Scientist: The target is the TNase-like domain of human Staphylococcal nuclease domain-containing protein 1: KQFVAKVMQVLNADAIVVKLNSGDYKTIHLSSIRPPRLEGENTQDKNKKLRPLYDIPYMFEAREFLRKKLIGKKVNVTVDYIRPASPATETVPAFSERTCATVTIGGINIAEALVSKGLATVIRYRQDDDQRSSHYDELLAAEARAIKNGKGLHSK

The starting nanobody, numbered sequentially, is: EVQLVESGGGVVQPGGSLRLSCAASGSPISTLIMYWYRQAAGIERELIATIGSSGYTDYVDSVKGRFTISRDNSENTMYLQMNSLRAEDTGLYYCAADDLLSDDDDDYWGQGTLVTVSS

The two are predicted to dock like this:
Amino acid sequence: KQFVAKVMQVLNADAIVVKLNSGDYKTIHLSSIRPPRLEGENTQDKNKKLRPLYDIPYMFEAREFLRKKLIGKKVNVTVDYIRPASPATETVPAFSERTCATVTIGGINIAEALVSKGLATVIRYRQDDDQRSSHYDELLAAEARAIKNGKGLHSK
Amino acid sequence: EVQLVESGGGVVQPGGSLRLSCAASGSPISTLIMYWYRQAAGIERELIATIGSSGYTDYVDSVKGRFTISRDNSENTMYLQMNSLRAEDTGLYYCAADDLLSDDDDDYWGQGTLVTVSS
């Protein structure tokens, strides 16, 4: 499914709120990328406190990139998949339903731009998992270049 | 660094036409998202047309069907063909560009070219 919408808000380095032609608002997550995270963070550490955004290297920069480039502008949204809601487990918090999409502005995939600048990383999947960005190989190539060139999260 | 220089503004009668040019240097326009904005006196700057690297175009409703954004990659120049001009099209017209995939995070703006539509 593909539609055009106006970007109204940046929620996270991988999530935006868009306004549809109907006037309804919808949260869109950028497929197959993760926002900046603390180095060495262990996702199995259930007691780890949330850190303020300014404590996470490149999180502010990633959110500002999206805000400066997208707010108030029309984007094309191509839905890649919908991640269903799931309840909390002992080690994983509850998830709400997510619409995961490729978002382009002027023909440029914004997820690829984030990855190219080292402002996001690419999720790795098992070979039998097909719920990912329709442009996954391009994201991997962008990440490889960002790593080679020491961009953002990949700098020493 | 991308530099943008607008030209082609002037005085024209209602119903007339003008062609604005935005010459770019420092980067091929084929890799940029480029925009035309206009600003009438006392009003905030308004995005009126967009052209993407892939050829995607979009327009605000008030100019759709009258204005055409285009580019010539060999001249490294973007254009705005303005037809059926009206008094309310009077204003300062800016080109702008964004290179989302480069190392440079800055938006690029021209200095503007004035269009006056009056009898």
């Amino acid at each position: 499914k593909q539609f055009v919408a106006k970007v109204m808000q940046v929620l996270n380095a991988d999530a935006i709120v868009v306004k549809l032609n109907s006037g309804d608002y919808k949260t869109i997550h950028l497929s197959s990328i993760r926002p900046p995270r603390l180095e060495g963070e262990n996702t199995q550490d259930k007691n780890k406190k949330l850190r303020p955004l300014y404590d996470i290297p490149y999180m502010f920069e990633a959110r500002e990139f999206l805000r400066k480039k997208l707010i108030g502008k029309k984007v094309n949204v191509t839905v890649d998949y919908i991640r269903p809601a799931s309840p909390a487990t002992e080690t994983v918090p509850a998830f709400s339903e997510r619409t995961c999409a490729t978002v382009t502005i002027g023909g440029i995939n914004i997820a690829e731009a984030l990855v190219s600048k080292g402002l996001a990383t690419v999720i790795r999947y098992r070979q039998d998992d097909d719920q990912r960005s329709s442009h996954y190989d391009e994201l991997l190539a962008a990440e490889a270049r960002a790593i080679k060139n020491g961009k953002g999260l990949h700098s020493k | 660094e991308v530099q943008l220089v607008e030209s082609g503004g002037g005085v024209v009668q209602p119903g007339g036409s003008l062609r604005l040019s935005c010459a770019a240097s420092g980067s091929p326009i084929s890799t940029l998202i480029m925009y035309w904005y206009r600003q009438a006196a006392g009003i905030e700057r308004e995005l009126i047309a967009t052209i993407g690297s892939s050829g995607y175009t979009d327009y605000v409703d008030s100019v759709k069907g009258r204005f055409t954004i285009s580019r010539d990659n060999s001249e490294n120049t973007m254009y705005l063909q303005m037809n059926s001009l009206r008094a309310e099209d009077t204003g300062l017209y800016y080109c702008a560009a964004d290179d989302l995939l480069s190392d440079d995070d800055d938006d690029y703006w021209g200095q503007g070219t004035l269009v006056t539509v009056s009898s």

Colleague: All structures and binding outcomes here come from computation, not measurement.

Scientist: Does L101F in the binder's CDR3 help or hurt binding?

Colleague: It is predicted to help greatly, and becomes the incumbent. Leucine touches target I108 and A113; phenylalanine also reaches E112 and S116, so its ring probably covers that helix better. Elsewhere, binder S53 gains a hydrogen bond to target G107 and binder D98 a salt bridge to target K73, while binder L100 loses its backbone bond to target K117.

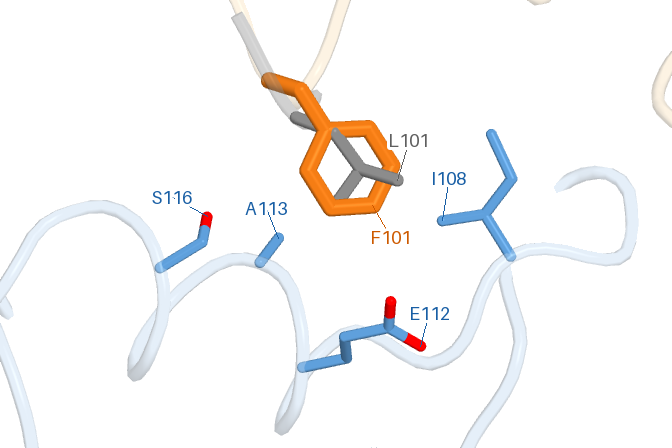
L101F, old side chain gray and new orange, with target I108, E112, A113 and S116 in blue. Only one of the repeated predictions is pictured each time, with dashes for its possible hydrogen bonds; only those that persist from model to model count as bonds in the text.

Scientist: Are S54N and S102A tolerated without loss of affinity?

Colleague: Yes, with predicted affinity about unchanged, so the incumbent stays. Binder position 54 has no steady contact either way. Position 102 bonds to target K117 through its backbone, which alanine does too.

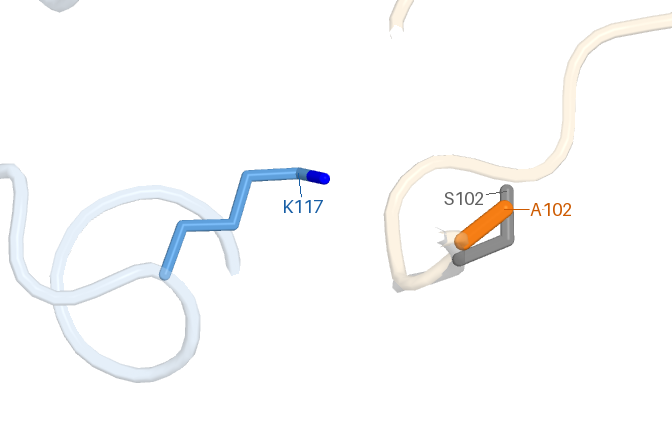
S102A beside target K117.

Scientist: Is the I33S, S53V, D105E design an upgrade or a downgrade?

Colleague: A large predicted downgrade, with no reliable pose. In the incumbent, I33 lies against target I105, G106 and I108, S53 bonds to target G106 and G107, and D105 to target K69. Losing isoleucine's hydrophobic bulk is a plausible cause, but it isn't isolated.

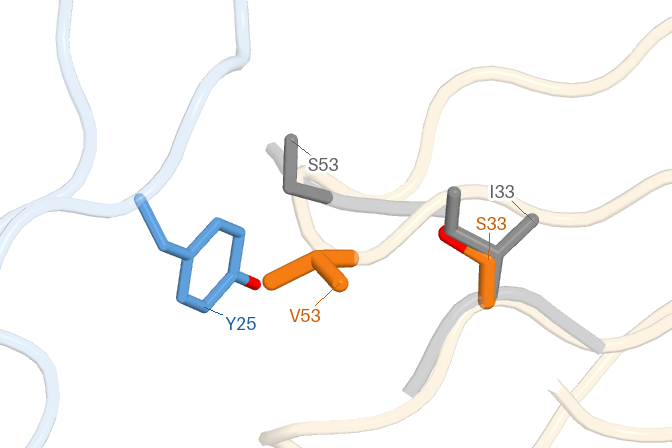
S53V and I33S with target Y25, the old binder overlaid on the new pose.

Scientist: Do L32I, S53T, D104N and D107P help or hurt?

Colleague: They help in the prediction, and all carry forward. Binder T53 keeps serine's hydrogen bonds and adds contact with target I108, while binder L100 reaches target A113. Binder positions 32 and 104 make no steady contact, and salt bridges to target K69 and K73 disappear. No single mutation can take the credit.

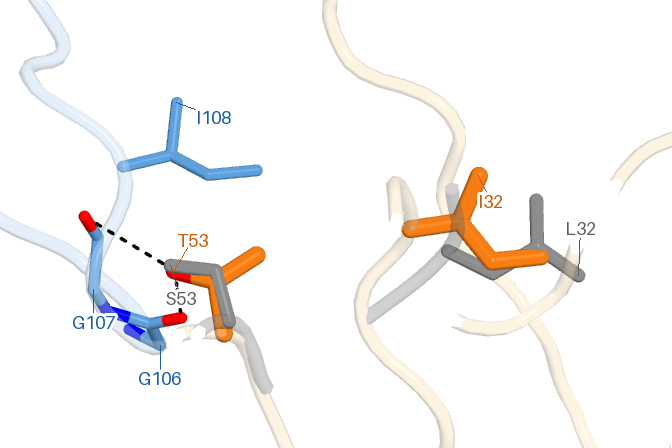
S53T and L32I with target G106, G107 and I108.

Scientist: Is F101N tolerated?

Colleague: No, predicted affinity falls sharply, and the binder has no dependable placement. Small, polar asparagine presumably cannot replace the ring's packing across target I108, E112, A113 and S116.

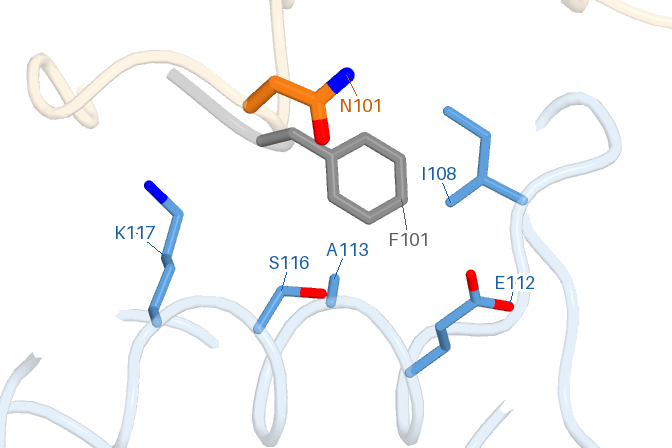
F101N with target I108, E112, A113, S116 and K117.

Scientist: Is T53S an upgrade or a downgrade?

Colleague: Neither; a sideways move in the model, so threonine stays. Serine keeps the bonds to target G106 and G107 but loses contact with I108. That suggests threonine's methyl alone doesn't explain the earlier gain.

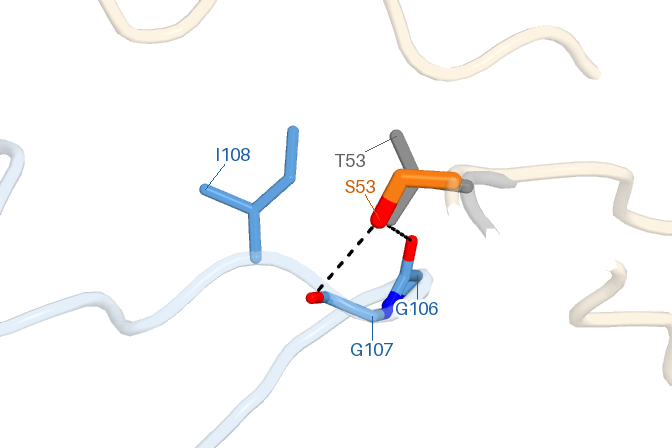
T53S beside target G106, G107 and I108.

Scientist: What do I33V, L100Y, F101T and D105Y do to binding?

Colleague: They are predicted to hurt badly. The tyrosines add contacts, including target I110 and E61, but binder V33 loses target I105 and I108, and binder T101 loses all the ring's packing. The additions apparently cannot make up for poorer coverage around target I108.

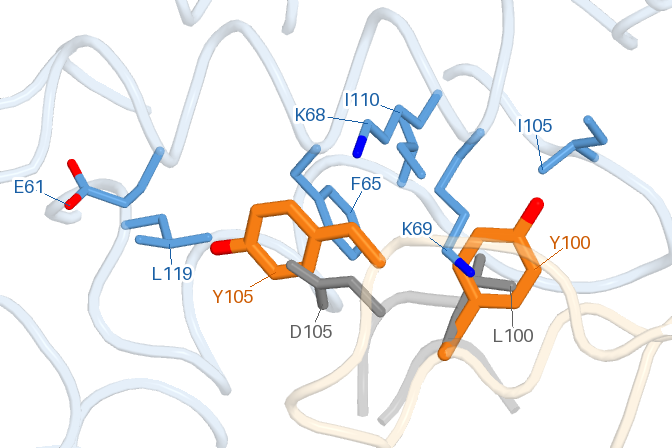
L100Y and D105Y with target E61, F65, K69, I105 and I110.

Scientist: Does affinity survive S54N, T57I and S102A?

Colleague: Yes, and predicted affinity even improves, making this the incumbent. Binder N54 now bonds to the backbone of target G107, and binder L100 joins A102 in bonding to target K117. S54N and S102A were neutral together earlier, so T57I or the changed background may matter, though I57 has no steady target contact.

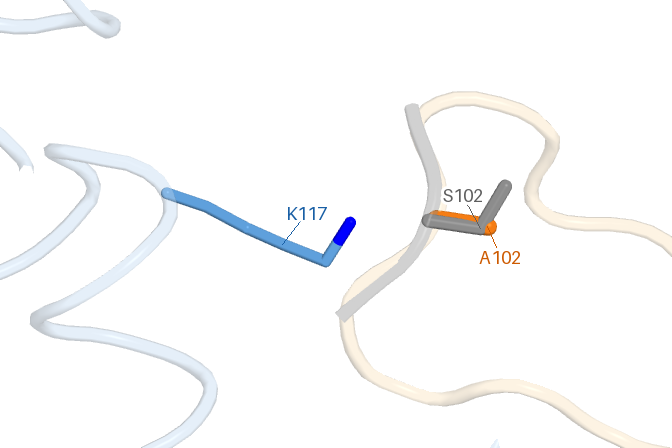
S102A with target K117.

Scientist: Is combining I33F, T53S, N54G and F101L a step up or down?

Colleague: A long step down in the prediction, leaving no trustworthy pose. F101L reverses an earlier large gain, glycine removes the side chain that bonded to target G107, and I33F may crowd the target's I105–I108 stretch. Their shares cannot be separated.

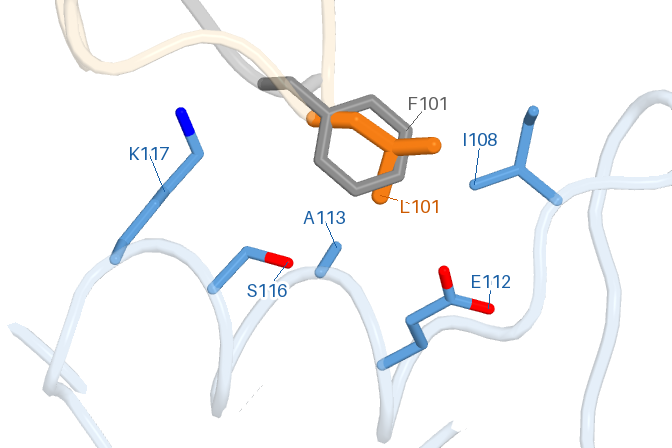
F101L with target I108, E112, A113 and S116.

Scientist: Do T53L, L100Q and N104Y help or hurt?

Colleague: They hurt predicted binding severely. Binder Q100 loses leucine's contact with target F65 and the backbone bond to K117; a polar amide probably suits that aromatic surface poorly. Binder L53 trades hydroxyl bonds for packing, and its bulk could also contribute. Y104 makes no steady contact.

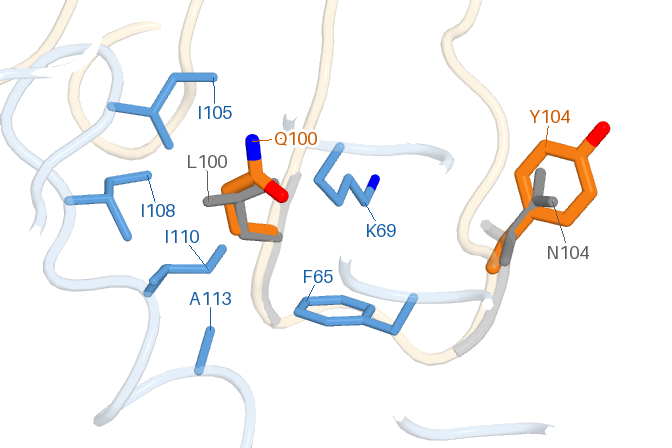
L100Q and N104Y with target F65, K69 and I108.

Scientist: Are T31N, A102S and P107D tolerated?

Colleague: Yes, with computed affinity about level, so none is kept. Binder position 31 still only grazes target I108, position 102 keeps its backbone bond to target K117, and the restored aspartate merely brushes target K69.

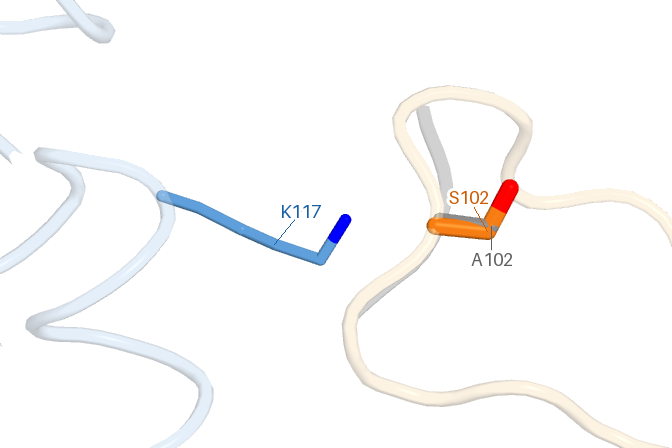
A102S beside target K117.

Scientist: Is the T31H, I33S, D103I design an upgrade or a downgrade?

Colleague: A major predicted downgrade, without a credible pose. It removes the isoleucine that covers target I105 and I108, and the aspartate that pairs with target K151; binder T31 had little contact to lose. Both designs containing I33S fare badly, which casts suspicion on it without isolating it.

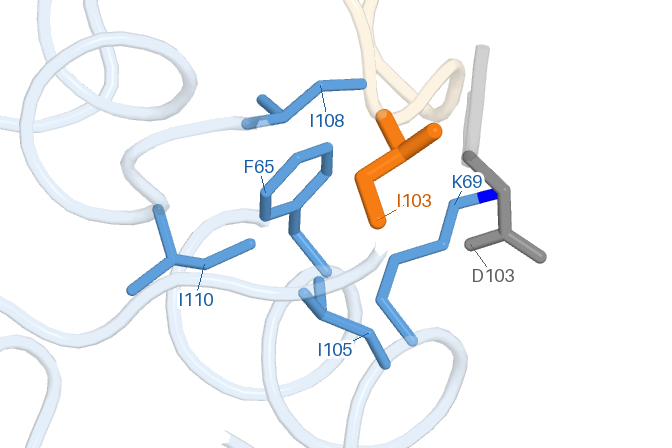
D103I with target F65, K69, I105, I108 and I110, the old binder overlaid on the new pose.

Scientist: Do T31S and T53V help or hurt?

Colleague: They help slightly in the model, giving a new incumbent. Binder S31 still skims target I108. Binder V53 gives up the hydroxyl's bonds, keeps its backbone bond to target G106, and rests against G107 and I108. A nonpolar group of threonine's shape may suit this loop, though T31S could contribute.

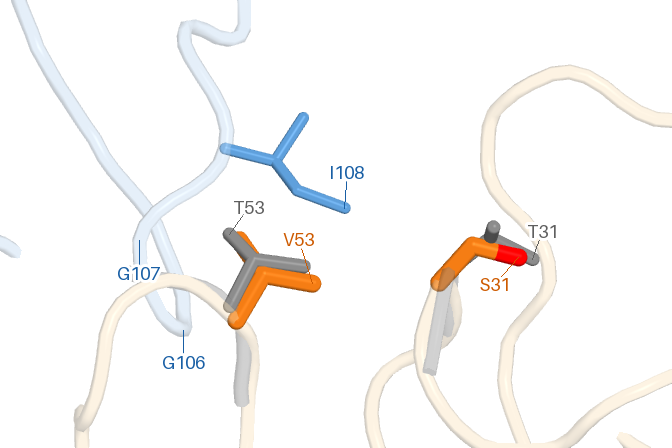
T53V and T31S with target G106, G107 and I108.

Scientist: Are P28T, I32L, V53S and P107D tolerated?

Colleague: No, predicted affinity drops. Binder S53 keeps valine's partners, and the other positions have no steady contact before or after. Binder D98 gains a salt bridge to target K73 while losing packing against K69. The contacts don't clearly explain the decline.

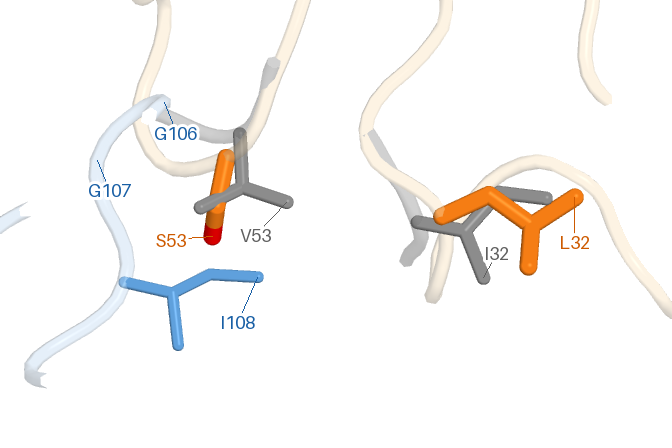
V53S and I32L with target G106, G107 and I108.

Scientist: Do Y56N, D105F, D106W and P107W make an upgrade or a downgrade?

Colleague: A steep predicted downgrade. Binder N56 loses tyrosine's contact with target G106. Binder F105 reaches target E61, F65, K68 and L119, W107 meets target K73, and W106 makes little contact. Losing the tyrosine, or negative charge near the target's lysines, may outweigh the new packing.

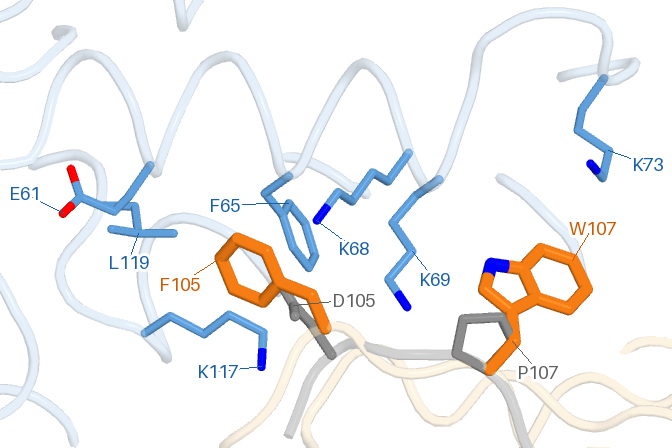
D105F and P107W with target E61, F65, K68, K73 and L119.

Scientist: Which design is best overall?

Colleague: The one carrying T31S, L32I, S53V, S54N, T57I, L101F, S102A, D104N and D107P. It has a confidently modelled interface and is predicted to bind far better than the start: EVQLVESGGGVVQPGGSLRLSCAASGSPISSIIMYWYRQAAGIERELIATIGVNGYIDYVDSVKGRFTISRDNSENTMYLQMNSLRAEDTGLYYCAADDLFADNDDPYWGQGTLVTVSS

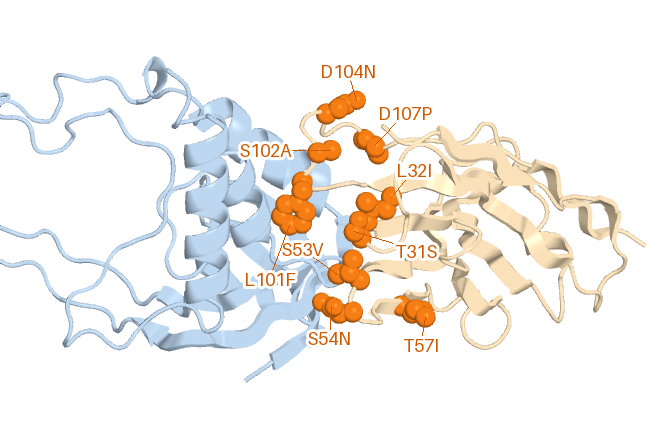
The final complex, target pale blue and binder pale orange, with side chains changed from the start as orange spheres.

Scientist: What does this target want from a binder?

Colleague: The predictions favor hydrophobic cover around target I108 and the neighboring helix. Binder F101 has the clearest support, beating both leucine and asparagine. Evidence from combined mutations also favors aliphatic I33 and L100, aromatic Y56, and a compact residue at 53, whose backbone bonds to target G106. Position 102 works through its backbone and accepts alanine or serine.

Around that core, the best design pairs binder D58, D98 and D103 with target K74, K69 and K151 respectively, although none is varied alone. The predictions disfavor combinations that put polar residues at binder 33 or 100, shrink 101, or load CDR3's acidic stretch with aromatics while giving up existing packing.